# A minibinder against a RES domain-containing protein

The target is a RES domain-containing protein from unclassified Acidobacteriota, possibly just one domain of it.

Target sequence: MGHRPGCATSGCRADSHPIWRLQLVLVWRLSAKQYWKFDGAGAKAVGGRWNSPGYAVVYTSASASLATLEFLAHVTRMRRVRDLVLTSAELPDDMRIERIGFSDLPAGWREFPSPEYLQKIGDEWITRRASAVLAVPSAVIPQENNYLLNPNHPDFKRVRPNRPVPFPLDPRLT

Its site includes a helix of mostly small residues from Ala41 to Val46, loops carrying Tyr35 and Pro53, a surface around Tyr59 and His74, and an arginine-rich stretch from Arg77 to Arg82.

Starting binder, 75 residues: EEEDEFSEEEKEAIKKRLIKLFYKYFSKKYPNYSPERIMEMAIEMAEYVIDNDKEDAKNFTDEDVEFAVFQLTYF

Predicted starting complex, target first:
């Protein structure tokens, strides 16, 4: 057993503090303040791109900027761009995240209204309950992910929503 | 208590009005859905609004319906 110091490269011991251990996975949701809750009840009520009505799921984005773009892509009435809150949630760095890549999706997956088969993909993930988190590409910015959270998965209790913060949009965006 | 809680009569009246508003909206937005499915969605949204937007639920407009559904379907 060689306990000889062979770490001539570790003068600051950078190897003993990996930078990836300090990164939280944050997910973001922009909403009207009355709809901020991470309970999936809204998506359950109406369905979304990745879930049929009847399946609870929380829709979040990889960044506040993506959450803002997702909101703006669907805004049709400016008088409702008030009383917005930005809510972040912390995912532990050891949480299992399943992923859907481009190779898993046929042409047309970015269309609006969204193709129904995307709902089937999400419904199956919810029902399997193998993970609390599913990363899907954004139809708005496909190089970035949105994150679906399953509130009925046992690991969902490890998701830590932070307090919503008032988030008025910059007037140039409206 | 002194909170602005609705009586059962008030809740039912608000619920009926909201169902009518959401039914109208969903019927136009999802023309291929059966009337029964549209009604189920309208009832669920009416209950969601009552539970989460109590102050505005009583005076919901067509614009409020559109915004509420939008909040739940973007992505």
């Amino acid at each position: 057993m060689g306990h000889r110091p062979g770490c001539a490269t570790s003068g600051c011991r950078a190897d003993s503090h990996p930078i990836w251990r300090l990164q939280l996975v944050l997910v973001w949701r922009l909403s009207a303040k009355q709809y901020w809750k991470f309970d999936g009840a809204g998506a359950k009520a109406v369905g979304g791109r990745w879930n049929s009505p009847g399946y609870a799921v929380v829709y979040t984005s990889a960044s506040a900027s993506l959450a803002t773009l997702e909101f703006l892509a669907h805004v049709t009435r400016m008088r409702r761009v008030r009383d917005l809150v930005l809510t972040s949630a912390e995912l532990p760095d050891d949480m299992r995240i399943e992923r859907i890549g481009f190779s898993d999706l046929p042409a047309g997956w970015r269309e609006f209204p969204s193709p129904e088969y995307l709902q089937k993909i999400g419904d199956e993930w919810i029902t399997r309950r193998a993970s609390a988190v599913l990363a899907v590409p954004s139809a708005v910015i496909p190089q970035e992910n949105n994150y679906l959270l399953n509130p009925n998965h046992p690991d969902f209790k490890r998701v830590r929503p932070n307090r919503p913060v008032p988030f008025p949009l910059d007037p140039r965006l409206t | 208590e002194e909170e602005d809680e609705f009586s059962e009569e008030e809740k039912e009246a608000i619920k009926k009005r909201l169902i009518k508003l959401f039914y109208k909206y969903f019927s136009k937005k999802y023309p291929n859905y059966s009337p029964e499915r549209i009604m189920e969605m309208a009832i669920e949204m009416a209950e969601y609004v009552i539970d989460n937007d109590k102050e505005d639920a009583k005076n919901f407009t067509d614009e409020d319906v559109e915004f509420a559904v939008f909040q739940l379907t973007y992505f």

All structures and binding effects here are computed predictions, not experimental findings. Each variant is built on the running best, initially the starting design.

## Helices 2 and 4

The predicted effect of Arg37Met with Met41Ser on target engagement is about neutral, and neither is kept. In binder helix 2, Met37 rests on target Pro53, which the arginine only grazes, while Ser41 trades methionine's contact with that proline for a hydrogen bond to the target's Ala45 backbone. The changes may offset each other.

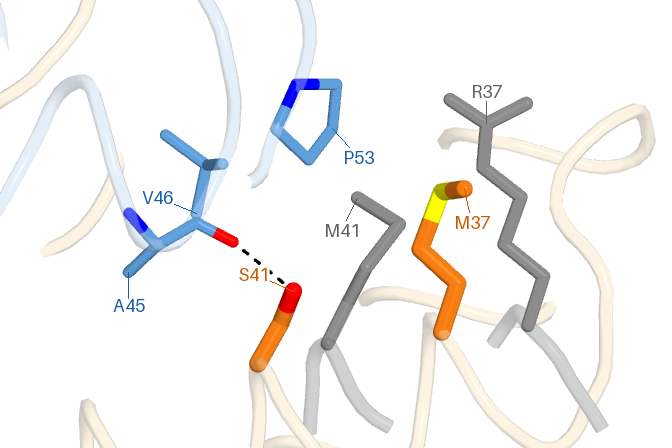
Arg37Met and Met41Ser near target Ala45, Val46 and Pro53, with old side chains gray, new ones orange and target residues blue. The close-ups each come from a single predicted structure, whose polar contacts are dashed; the text counts only contacts that most of the models share.

When you put Phe67Glu and Gln71Glu into helix 4, predicted affinity rises, making this the running best. The old side chains lie by target Ala32, with Gln71 also on target Ser31 and Tyr35. Glu67 instead forms salt bridges and backbone hydrogen bonds with target Arg79 and Arg80, while Glu71 retains the tyrosine contact and pairs with target Arg80 and Arg82. Charge complementarity is the likely reason, though neither substitution can be credited alone.

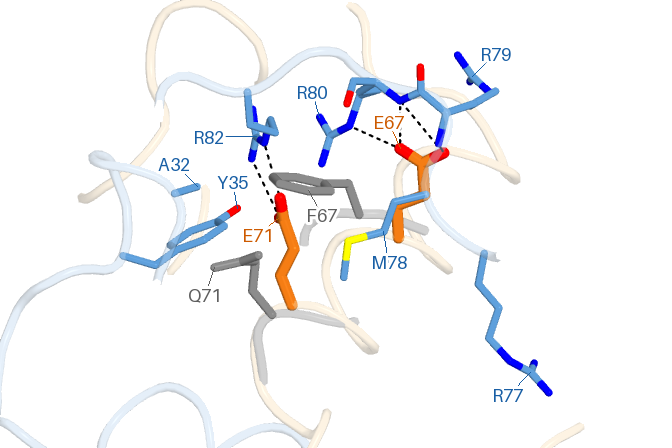
Phe67Glu and Gln71Glu with target Ala32, Tyr35, Arg79, Arg80 and Arg82.

Judged against the running best, Met41Lys confers greatly diminished predicted binding and is dropped. Methionine covers target Pro53, whereas with lysine the binder cannot be placed reliably. Since serine was tolerated here, albeit alongside Arg37Met, the trouble may be the added charge more than the lost packing.

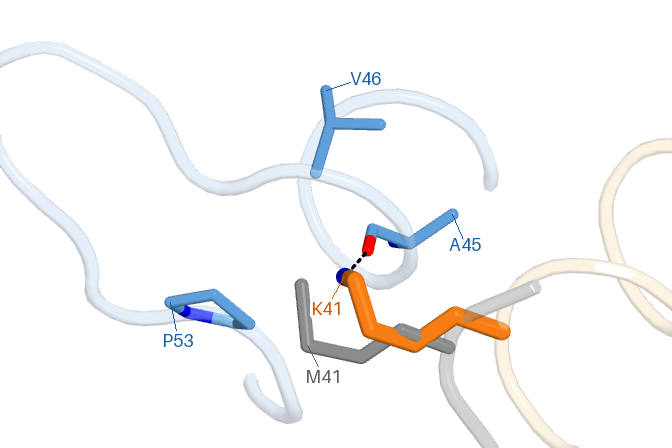
Met41Lys beside target Ala45, Val46 and Pro53.

Should the binder carry Glu44Gln, its affinity is expected to fall, so glutamate stays. This helix 2 residue lies against target Lys44 and Ala45, which glutamine hardly reaches, and salt bridges to target Arg79 and Arg80 disappear elsewhere. A negative charge probably suits the neighboring lysine.

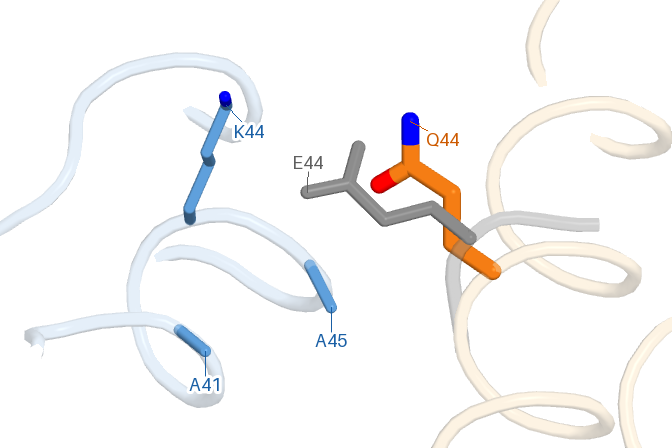
Glu44Gln facing target Ala41, Lys44 and Ala45.

The computed binding call for Glu66Lys with Glu71Lys is a large loss, and both are discarded. Position 66 gives up a marginal contact with target Arg77. Lys71 still touches target Met78 but forfeits the salt bridges to Arg80 and Arg82, and binder Asp53, Asp56 and Asp64 lose their arginine partners too. This looks like repulsion from the basic stretch.

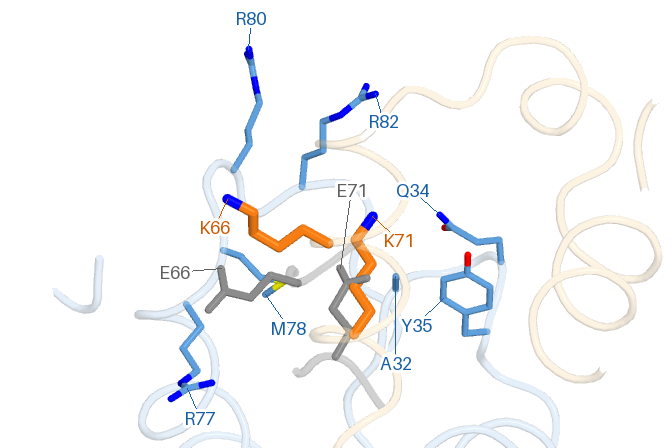
Glu66Lys and Glu71Lys with target Arg77, Met78, Arg80 and Arg82.

With Phe70Glu, modelled target engagement is comparable to the running best, which stands. The helix 4 ring leans on target Arg77, while the glutamate touches target Val75 and hydrogen-bonds to Thr76. Those polar gains may balance contacts lost by binder Arg37 and Glu67.

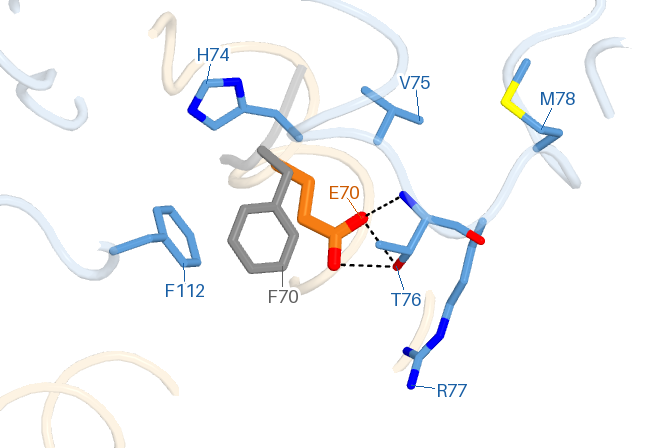
Phe70Glu beside target Val75, Thr76 and Arg77.

## The connecting loops and helix 4

Put Tyr30Gln and Glu63Arg into the binder and predicted affinity falls, so neither carries forward. Loop residue Tyr30 contacts target Pro53 and hydrogen-bonds to the Val46 backbone, and binder Glu63 brushes target Arg79. Neither replacement holds a steady contact. The missing ring, the new positive charge or both could be responsible.

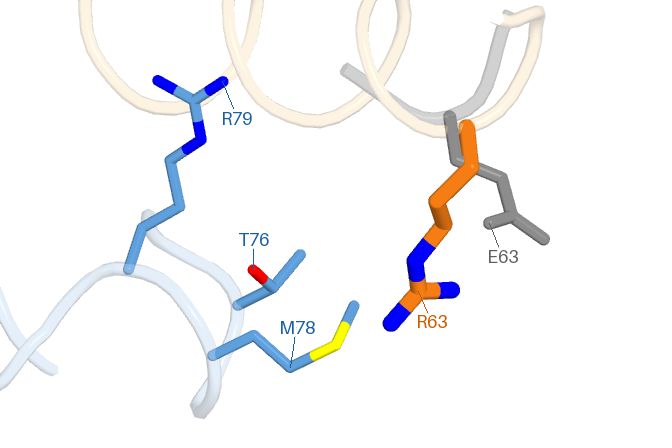
Glu63Arg near target Thr76, Met78 and Arg79.

Relative to the running best, Asp53Lys with Glu63Lys sharply weakens predicted binding and is rejected. Loop residue Asp53 normally hydrogen-bonds to target Gln34 and Tyr35 and pairs with Arg82. The variant has no dependable pose to inspect, but reversing charges beside the target's arginines plausibly turns attraction into repulsion.

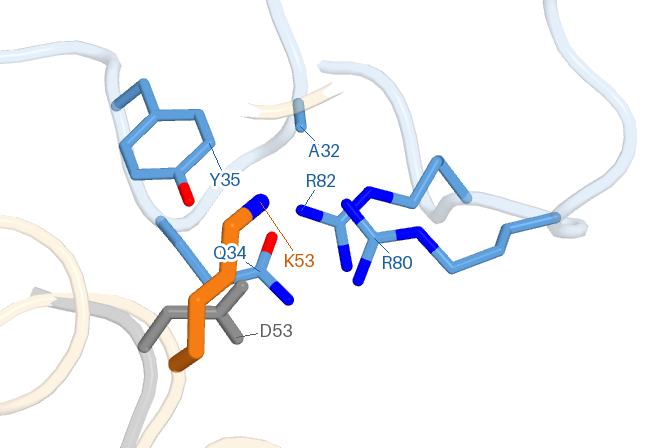
Asp53Lys, laid onto the earlier design's pose, with target Gln34, Tyr35 and Arg82.

If the binder carries Glu71Ala and Leu72Met, its affinity is predicted to drop, and the pair is set aside. Ala71 keeps target Tyr35 but cannot form salt bridges to Arg80 and Arg82. Met72 preserves leucine's contacts with target Tyr35 and Gly42 but misses Val46. Either loss could matter.

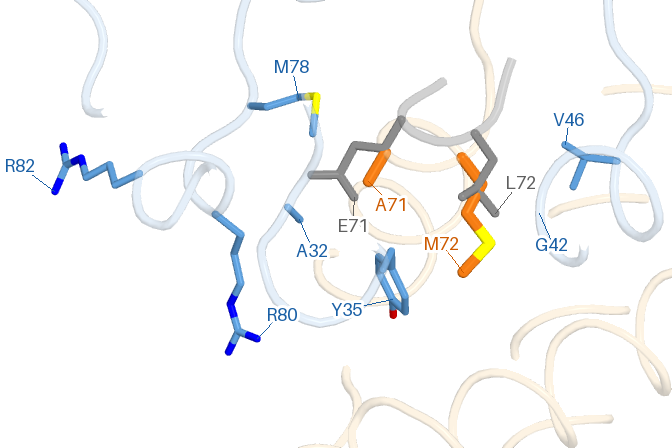
Glu71Ala and Leu72Met with target Tyr35, Gly42, Val46, Arg80 and Arg82.

## The C-terminal tail and helix 2

For Thr73Leu, the predicted binding call is a loss, so threonine remains. It sits against target Val46 and Gly48, whereas leucine contacts target Ala43, Gly48 and Tyr59. The pose shifts, and binder Asp64 switches from target Arg79 to Arg77. The larger hydrophobic group may fit only by displacing the binder.

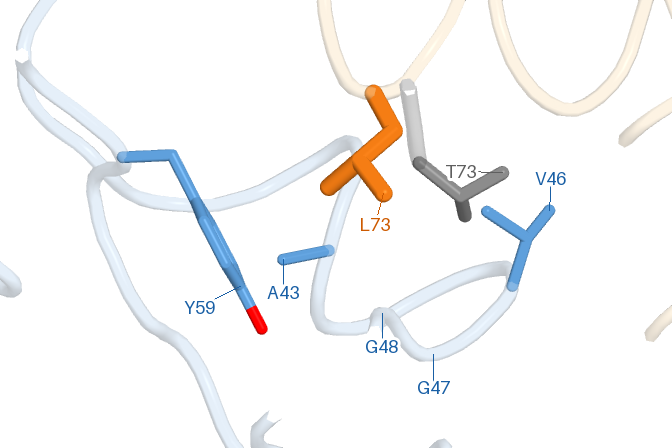
Thr73Leu among target Ala43, Val46, Gly48 and Tyr59.

Tyr74Thr has little effect on computed target engagement and is not adopted. Tyrosine lies against target Phe71 and His74 and hydrogen-bonds to the Leu30 backbone, while threonine only skims the histidine. Binder Glu44 gains a salt bridge to target Lys44, but other contacts go, so the tolerance is not readily explained.

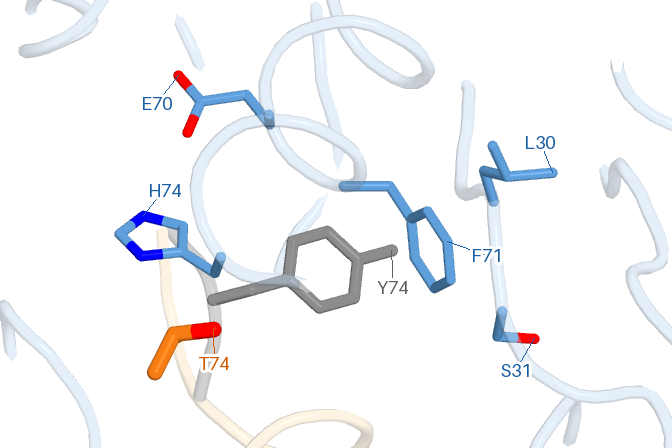
Tyr74Thr near target Leu30, Phe71 and His74.

When you put Glu44Val into helix 2, predicted affinity falls steeply, and the variant is dropped. Glutamate's fit against target Lys44 and Ala45 gives way to an uncertain binding mode. Like glutamine, valine removes the charge, and its branched shape is also less comfortable in a helix, which may explain the larger penalty.

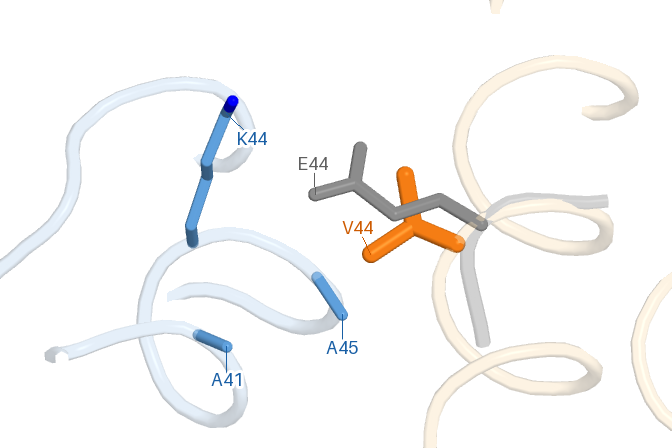
Glu44Val, laid onto the earlier design's pose, with target Ala41, Lys44 and Ala45.

Judged against the running best, Tyr48Ile leaves predicted binding about the same, and tyrosine stays. Its ring spans target Tyr35, Ala41 and Gly42 from helix 2, a patch that isoleucine scarcely meets. That packing seems dispensable, or is offset as the binder's tail rearranges.

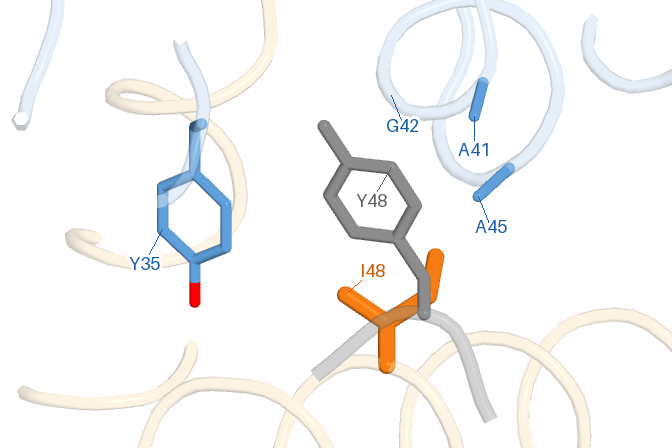
Tyr48Ile over target Tyr35, Ala41, Gly42 and Ala45.

Should the binder carry Phe75Ala, its affinity is expected to hold steady, leaving the running best in place. The terminal ring contacts target Tyr59, Thr60, Glu70 and Asn146, while alanine makes only glancing contacts. The ring evidently looks more important than it is in these predictions, perhaps because a chain end is mobile.

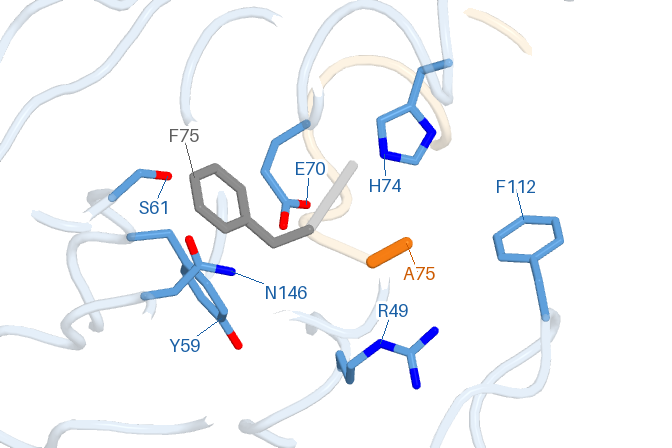
Phe75Ala with target Arg49, Tyr59, Glu70 and Asn146.

## Helix 4 and the surrounding contacts

The modelled binding call for Phe70Leu is essentially no change, and phenylalanine is retained. Both side chains rest on target Arg77. Binder Tyr74 gains hydrogen bonds to target Arg29 and Arg49 as salt bridges to Arg80 disappear. With glutamate also tolerated, binder position 70 appears permissive.

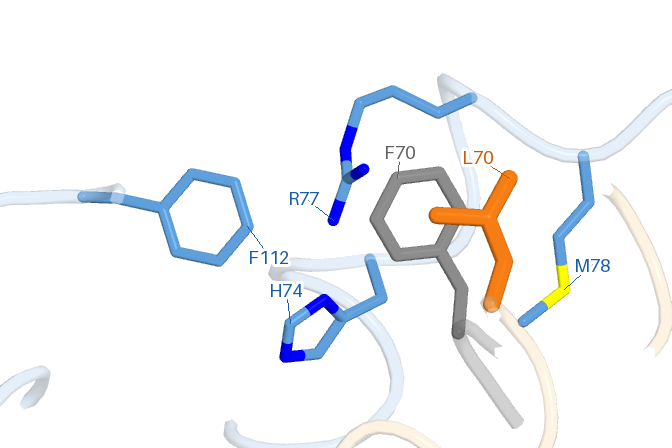
Phe70Leu beside target His74, Arg77 and Met78.

The predicted effect of Leu72Val is improved target engagement, and it becomes the running best. Valine meets the same target residues as leucine: Tyr35, Gly42 and Val46. Elsewhere, binder Glu44 gains a salt bridge to target Lys44, while bonds to target Arg80 are lost. A compact side chain may seat more easily, though the contacts do not settle this.

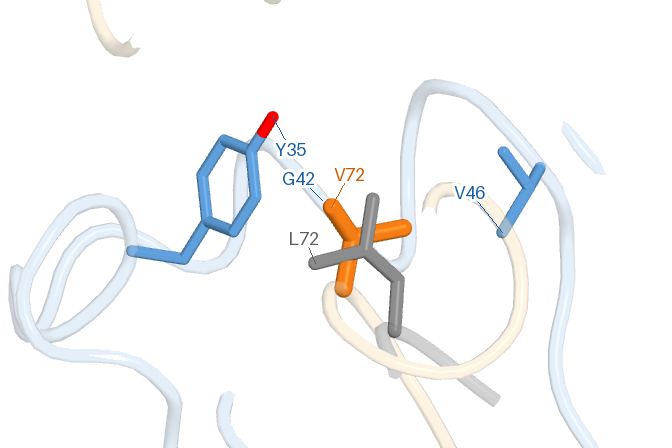
Leu72Val against target Tyr35, Gly42 and Val46.

Put Asn32His and Asp56Tyr into that design and computed affinity rises, so both carry forward. Binder Asn32 has no stable partner, but histidine hydrogen-bonds from this loop to target Glu116, and binder Tyr30 gains a hydrogen bond to target Gln119. In helix 3, Tyr56 exchanges a salt bridge with target Arg82 for packing against Arg80 and Arg82, whose flat guanidinium groups suit aromatic rings. Either substitution could supply the gain.

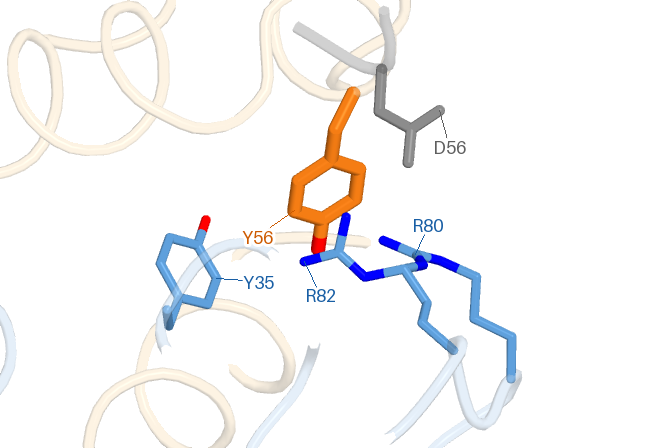
Asp56Tyr near target Tyr35, Arg80 and Arg82.

Compared with the running best, Thr73Asn confers improved predicted binding and is kept. Threonine rests on target Val46, while asparagine reaches target Ala43 and Tyr59 and hydrogen-bonds to the Gly47 backbone. Leucine reached that same alanine and tyrosine yet fared worse, which suggests that the polar amide makes the difference.

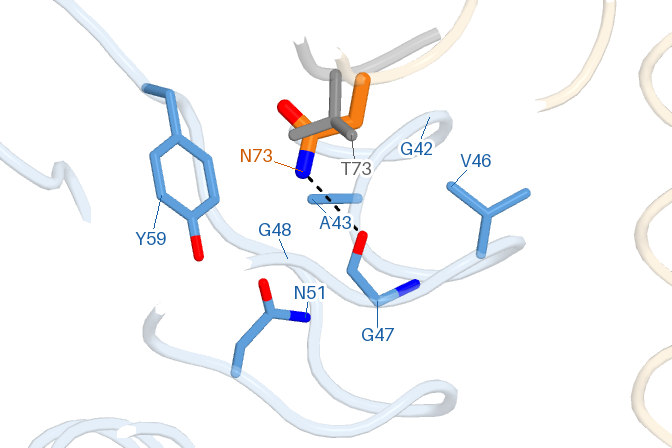
Thr73Asn among target Ala43, Val46, Gly47 and Tyr59.

## The whole interface

The overall best design combines Asn32His, Asp56Tyr, Phe67Glu, Gln71Glu, Leu72Val and Thr73Asn. It has a confidently modelled interface and is predicted to bind far better than the start.

Final sequence: EEEDEFSEEEKEAIKKRLIKLFYKYFSKKYPHYSPERIMEMAIEMAEYVIDNDKEYAKNFTDEDVEEAVFEVNYF

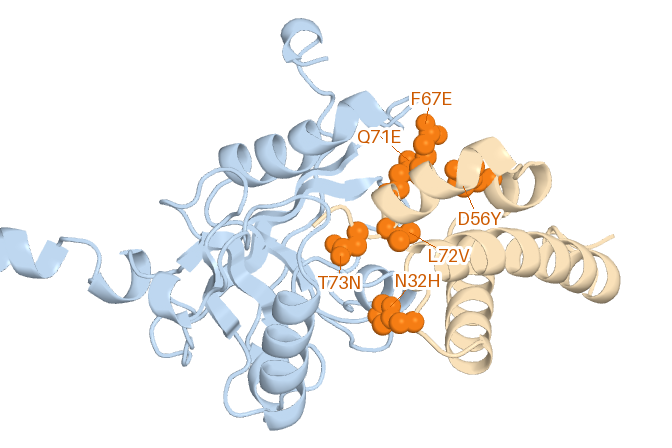
The final complex, with the target pale blue, the binder pale orange and side chains that differ from the start as orange spheres.

The predictions favor an acidic binder face opposite the target's arginines, centered on Glu67 and Glu71 and supported by Asp53, Glu63, Asp64 and Glu66. Along the target's Ala41 to Gly47 segment, they favor glutamate at binder position 44, a compact valine at 72 and a hydrogen-bonding amide at 73. Binder His32 and Tyr56 are favored as a pair, and Tyr30 is probably worth keeping. The binder's rings at 48, 70, 74 and 75 can each be replaced with little predicted effect.

The predictions disfavor positive charges facing the arginine stretch, lysine at binder position 41, loss of the acid at 44 and a bulky hydrophobic residue such as leucine at 73.